Single mutations in a minibinder designed against a BrnT family toxin

Target, a bacterial BrnT family toxin: MKIEYAPDKAAANSSNHEGVTFEEAKQVLLDPYVLTREDVDADGEQRFVSLGMGDKGRILIVVWTLRGDFVRLISAWKANQPQKKRYEQQF

Starting minibinder, 68 residues: MTEARARRLIARALELHQQFVRRGEVPPDSRREFLDIVARLSRDPKQRALAELFYNRLERLEEDLASQ

Co-folded model of the target and the binder:
């Protein structure tokens, strides 16, 4: 399974979202306790939103999609307090 | 497979995984259903990456639960 992202979008994400990198965000997708839902965007493109733990111990929101044989990261940012609580309630 | 069928299978797999997390266990019958969905998704080239991700998530969950 391949998880990919565009380097320029990764740089923009870090700049726009308090230094959250796509490398940190990849680990959210592999979090066994991740909460994921499928979203339907306006263009009909399949999109997923995941709430989970990154490899720096932070709870993140990660938006991603499928591109052929790989997963493509779109954006990632720190979860807000209600989202963190929702994730933590699983324990 | 059709988009509607894929969405239904994906939604069910996500629901099953959430049940596994909430219960702290992976019951055999539900595990079989989940893996059957993974197998069906893996046969569709458009869904292969997702099927691999779902399988990896289950594997990691079972490993973590076994270490508790």
């Amino acid at each position: 399974m391949k998880i990919e992202y565009a380097p320029d979008k990764a740089a923009a994400n870090s700049s726009n979202h308090e230094g959250v990198t796509f490398e940190e965000a990849k680990q959210v997708l592999l979090d066994p306790y991740v909460l994921t839902r499928e979203d339907v965007d306006a263009d009909g493109e399949q999109r997923f939103v995941s709430l989970g733990m990154g490899d720096k111990g932070r709870i993140l929101i990660v938006v991603w999609t499928l591109r052929g044989d790989f997963v493509r990261l779109i954006s990632a940012w720190k979860a807000n307090q209600p989202q963190k609580k929702r994730y933590e309630q699983q324990f | 497979m059709t988009e509607a069928r894929a969405r239904r299978l994906i939604a069910r797999a996500l629901e099953l995984h959430q049940q596994f997390v909430r219960r702290g266990e992976v019951p055999p019958d539900s595990r079989r259903e989940f893996l059957d969905i993974v197998a069906r998704l893996s046969r569709d080239p458009k869904q292969r990456a997702l099927a691999e991700l779902f399988y990896n998530r289950l594997e990691r969950l079972e490993e973590d639960l076994a270490s508790q």

The site combined target strand residues, including L35, T36, F48, W64, L66 and F70, with the neighboring stretch from L29 to V34. In the starting model, binder helix 1 laid I10 against target F48, L14 against T36, Q18 against L35 and V21 against Y33 and Q90, while binder H17 hydrogen-bonded to the backbone of target P32. Binder helix 3 supplied the rest of the interface through A49, L50, E52, L53, R57, R60, L61 and D64.

All structures and binding outcomes described here are computational estimates, and none has been measured. Each round placed one mutation in the best design so far, called the reference, which at first was the starting minibinder.

Round 1 tested V21E, and predicted affinity fell sharply. In the reference, this helix 1 valine rested against target Y33 and Q90. The variant could not be placed reliably on the target, so its contacts are unknown. A likely explanation is that a charged carboxylate, costly to remove from water, was a poor substitute for a compact nonpolar group beside the tyrosine ring.

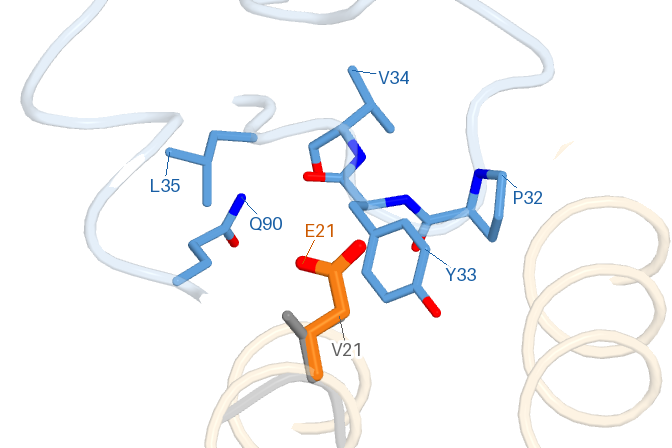
V21E laid onto the reference pose, with the old side chain in gray, the new one in orange and target P32, Y33, V34, L35 and Q90 in blue. Only one of the repeated predictions is pictured each time, with dashes for its possible hydrogen bonds; some don't hold up in repeat predictions, and the text doesn't count them.

In round 2, L50N was strongly disfavored by the calculation. Binder L50 projected from helix 3 into a hydrophobic cluster formed by target F48, W64 and L66. No dependable complex emerged with asparagine, whose polar amide would presumably find few hydrogen-bond partners among those side chains.

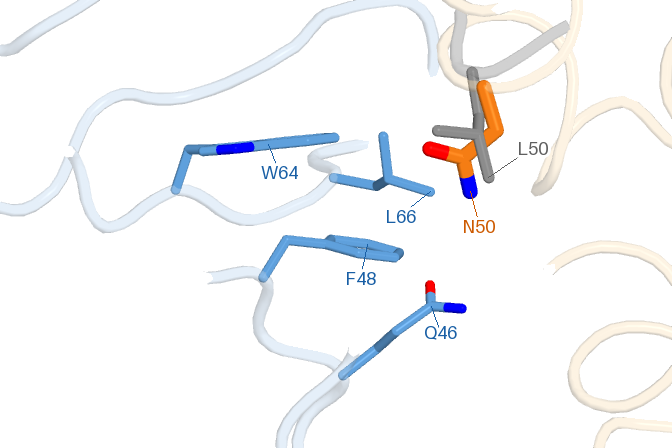
L50N overlaid on the reference pose, with target Q46, F48, W64 and L66.

L14M, in round 3, ranked far worse than the reference. The leucine, on helix 1, had lain against target T36, and the methionine variant had no well-defined binding mode. Since both residues are hydrophobic, the branched shape of leucine may have mattered more than nonpolar character alone.

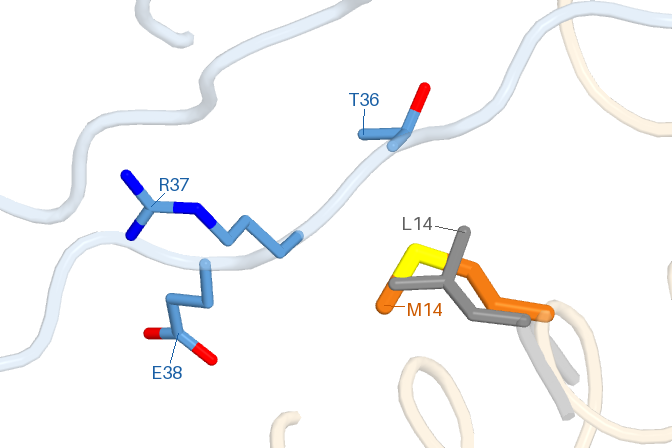
L14M beside target T36, R37 and E38.

Round 4 introduced L65D, which was expected to reduce affinity greatly. Binder L65, near the end of helix 3, only grazed target Y33, and the variant's placement was uncertain. So slight a contact hardly explains the loss. Aspartate is a poor helix former and may have unsettled the segment carrying binder L61 and D64.

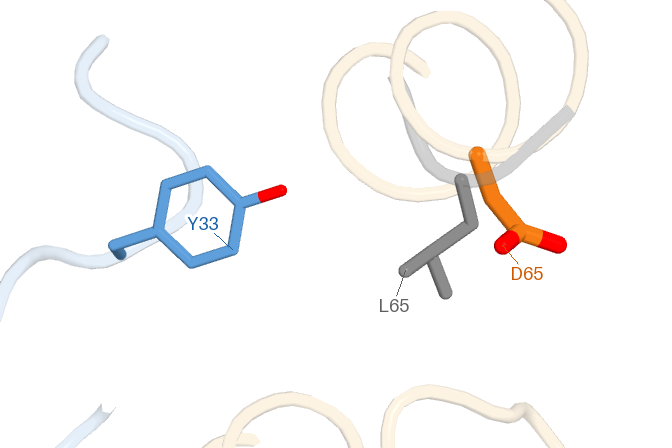
L65D superimposed on the reference pose near target Y33.

With L50M in round 5, predicted affinity was lower. Methionine kept the leucine's contacts with target F48, W64 and L66, and binder A49 gained a backbone hydrogen bond to target G68 and a contact with D69. These contacts do not account for the decline. A flexible methionine may have fitted the cluster less snugly than leucine, although it preserved a defined complex where asparagine had not.

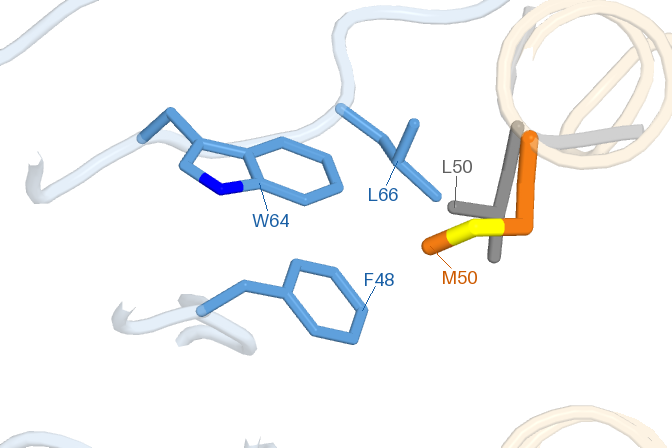
L50M among target F48, W64 and L66.

A49Y was examined in round 6 and ranked much worse. The alanine's methyl group, on helix 3, had sat against target F70, whereas the tyrosine variant gave no trustworthy arrangement. The helix probably approached the target too closely here to admit a ring.

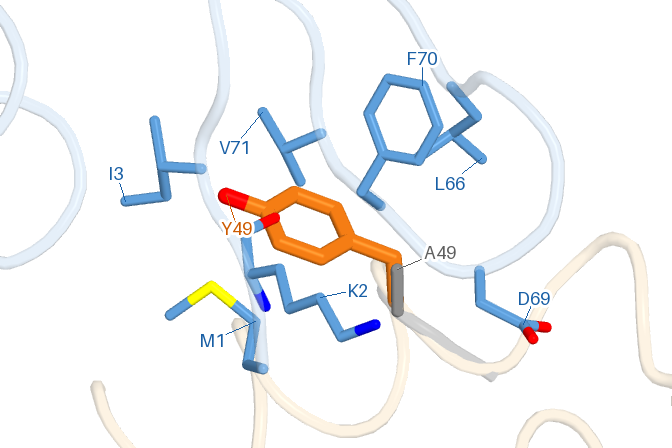
A49Y laid onto the reference pose, with target residues including M1, L66, D69 and F70.

In round 7, Q47Y lowered predicted affinity steeply. Binder Q47 lay in the loop before helix 3, in marginal contact with target Q46 and L66. The variant could not be positioned with confidence, and the original contacts offer little explanation, though a bulky ring might have crowded the edge of the interface.

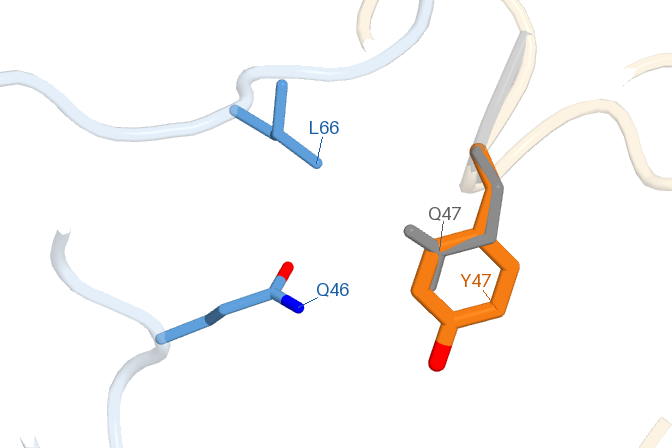
Q47Y overlaid on the reference pose near target Q46 and L66.

The calculation heavily disfavored L50E in round 8. No reliable model showed what replaced the leucine's packing with target F48, W64 and L66. Keeping the same binding mode would have buried a negative charge in that cluster, so the result agreed with L50N in suggesting a need for a nonpolar side chain.

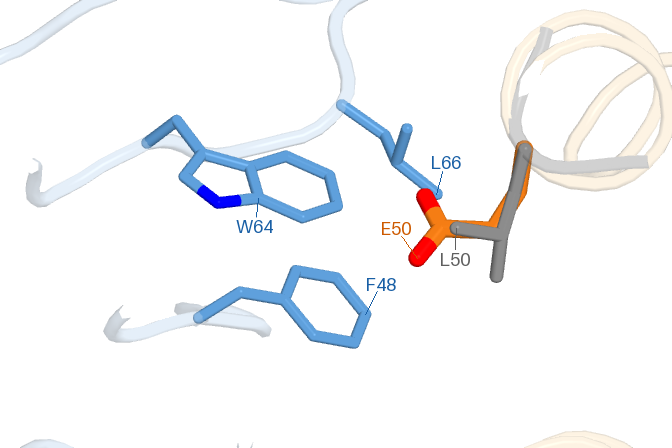
L50E on the reference pose, with target F48, W64 and L66.

Round 9 tested A49F, and predicted affinity was far lower. As with tyrosine, the alanine's contact with target F70 gave way to an uncertain complex. Phenylalanine lacks the tyrosine hydroxyl, which points to ring bulk as the shared problem.

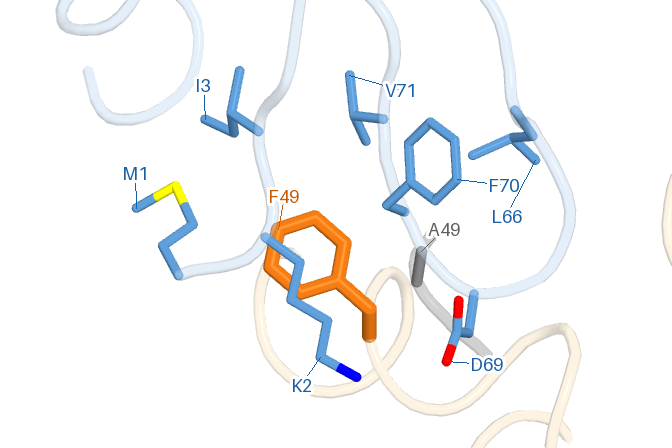
A49F with nearby target residues, including M1, L66, D69 and F70.

Round 10 tested S30G, and predicted affinity rose sharply, making this variant the reference. Position 30 lay in binder helix 2, and neither serine nor glycine made a persistent contact with the target, so contacts do not explain the gain. Glycine permits backbone angles that other residues disfavor, and it may have let the binding helices settle into a better arrangement.

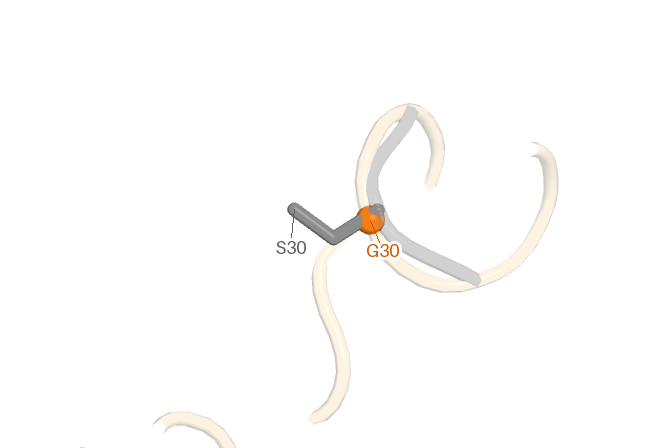
S30G in the binder, with no target residue close enough to be drawn.

L61E, added to the S30G reference in round 11, ranked far worse. This helix 3 leucine had covered target P32 and Y33, and the variant had no convincing bound position. The proline and tyrosine rings offer largely nonpolar surfaces, which glutamate probably suited as poorly here as it had at binder position 21.

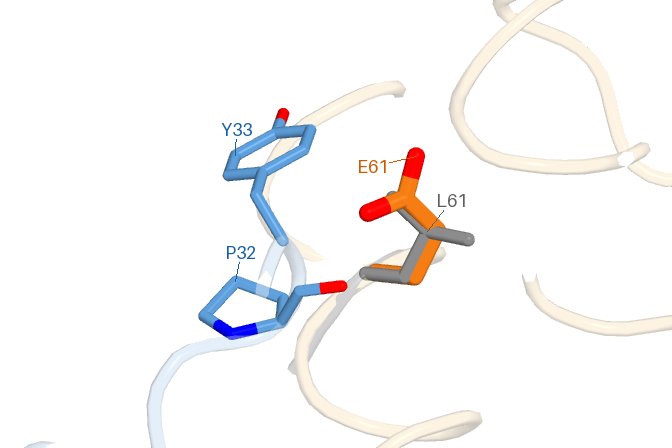
L61E superimposed on the reference pose beside target P32 and Y33.

In round 12, L14F was expected to reduce affinity substantially. Phenylalanine retained the contact with target T36 and also reached F48, while binder A49 gained a contact with target D69. However, binder I10 and L50 both lost their packing against target F48, and binder R57 lost its hydrogen bond to target T36. The ring appeared to win its new contact by displacing its neighbors. Together with L14M, this suggested a space closely matched to leucine.

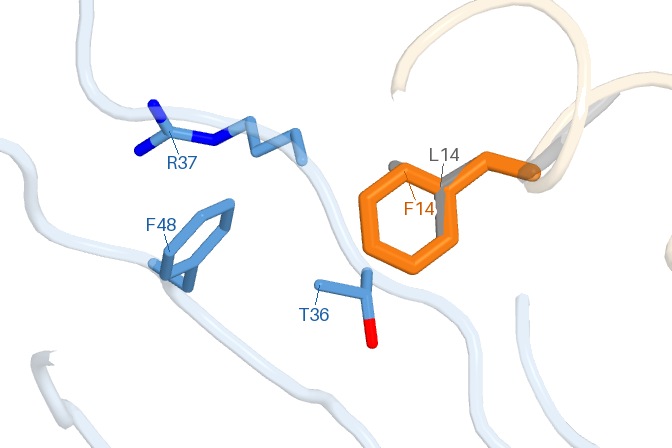
L14F with target T36, R37 and F48.

Predicted affinity dropped markedly with K46W in round 13. The lysine, in the binder loop before helix 3, only brushed target L66, and the variant's binding mode was unresolved. That contact does not explain the result, although a large indole may have been ill suited to a loop position that had held a flexible, charged residue.

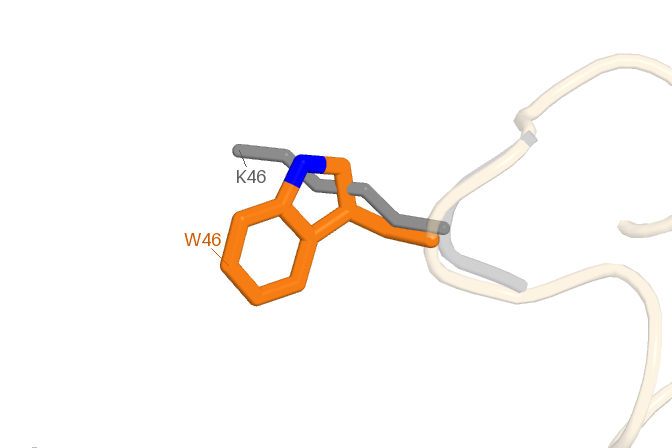
K46W laid onto the reference pose, with no target residue near enough to be drawn.

Round 14 applied A49Y to the reference carrying S30G, and it was again strongly disfavored by the calculation. Alanine had still touched target F70, and tyrosine again yielded no dependable complex. Whatever the glycine had changed, it apparently made no room for a ring here.

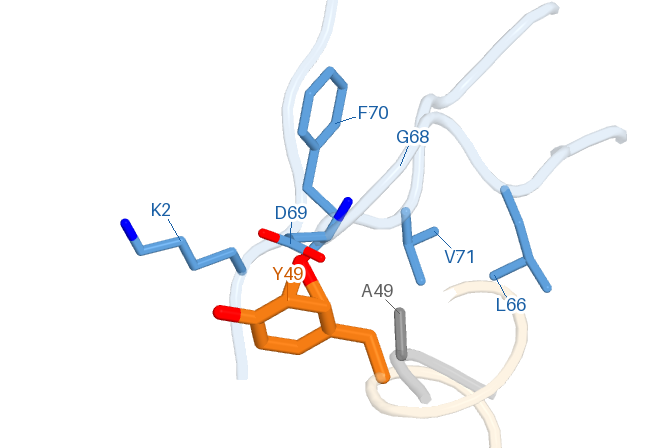
A49Y with target K2, L66, G68, D69, F70 and V71.

L50W, in round 15, ranked much worse. The leucine's fit against target F48, W64 and L66 had no reliable counterpart in the variant. Tryptophan is hydrophobic but was probably too large. Leucine thus outranked polar, charged, flexible and bulky replacements, consistent with a cluster that selected for both shape and nonpolar character.

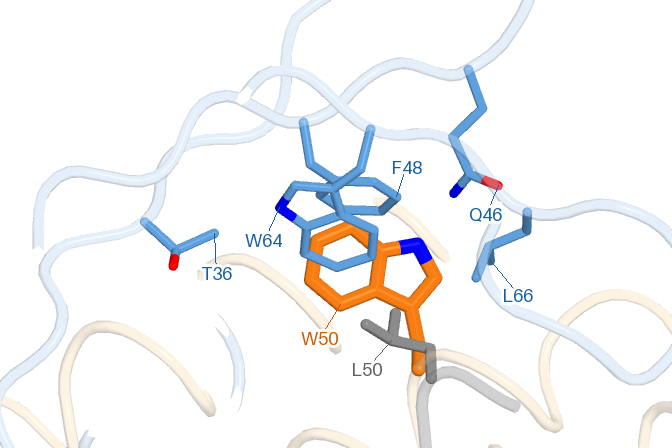
L50W overlaid on the reference pose, with target T36, Q46, F48, W64 and L66.

R57W, in round 16, ranked better and was carried forward with S30G as the new reference. The helix 3 arginine had hydrogen-bonded to the backbone of target L29 and to T36, and had lain against V34. Tryptophan kept the L29 bond and the V34 contact, and packed against T36 instead of bonding to it. Binder H17 also gained a contact with target V34, and binder A49 with target D69. The indole probably suited this spot because it combines a hydrogen-bond donor with a broad, rigid nonpolar face.

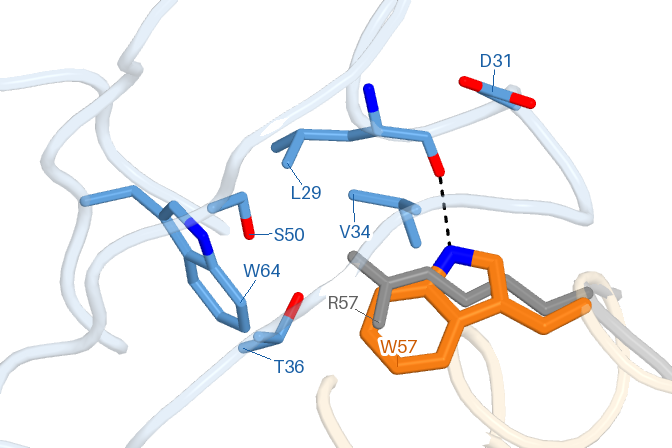
R57W with target L29, D31, V34, T36, S50 and W64.

In round 17, K46D left predicted affinity essentially unchanged, and the reference was retained. Aspartate, like lysine, made only a glancing contact with target L66. Charge reversal therefore seemed to matter little in this binder loop, which suggests that the earlier tryptophan was penalized for its bulk or hydrophobicity, although it was tested before R57W was present.

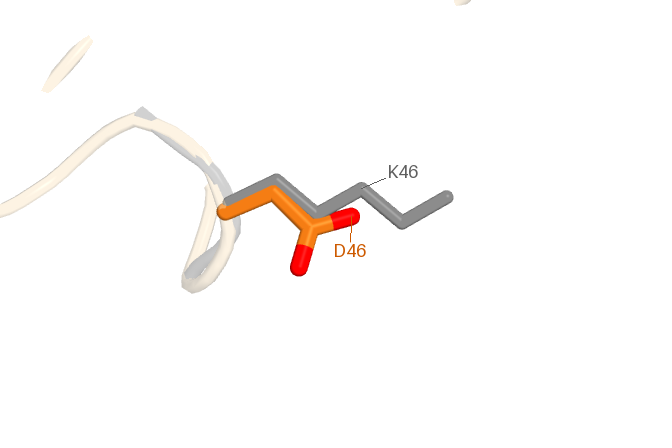
K46D in the binder, with no target residue within drawing range.

The best design overall was S30G/R57W, with a predicted affinity far higher than that of the starting minibinder and a confidently modelled interface. Its sequence was: MTEARARRLIARALELHQQFVRRGEVPPDGRREFLDIVARLSRDPKQRALAELFYNWLERLEEDLASQ

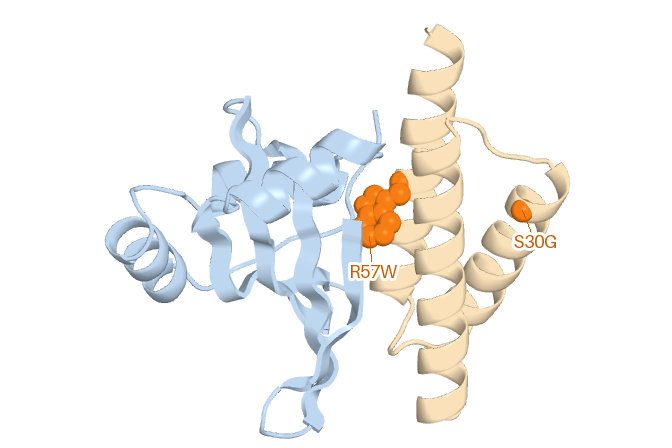
The final complex, with the target in pale blue, the binder in pale orange and the S30G/R57W positions as orange spheres.

Overall, the predictions favored a binder that covered the target's nonpolar patches with closely fitting side chains from helices 1 and 3. They preferred leucine at binder position 50 for target F48, W64 and L66, leucine at 14 for target T36 and R37, and a small residue at 49 against target D69 and F70. Around target Y33, they favored nonpolar binder V21 and L61. At binder position 57, they preferred tryptophan, which covered target V34 and T36 while bonding to the L29 backbone. The final model also included packing by binder I10 and L53, a salt bridge from binder R7 to target E38, and hydrogen bonds from binder H17, Q18 and D64 to target P32, T36 and Y33, respectively, but none of these binder positions was varied.

Outside the main contacts, the predictions favored glycine at binder position 30, accepted lysine or aspartate at 46, and supported keeping Q47 and L65. They argued against negative charge at binder positions 21, 50, 61 and 65, asparagine at 50, methionine in place of leucine at 14 or 50, and the aromatic rings tried at 14, 46, 47, 49 and 50.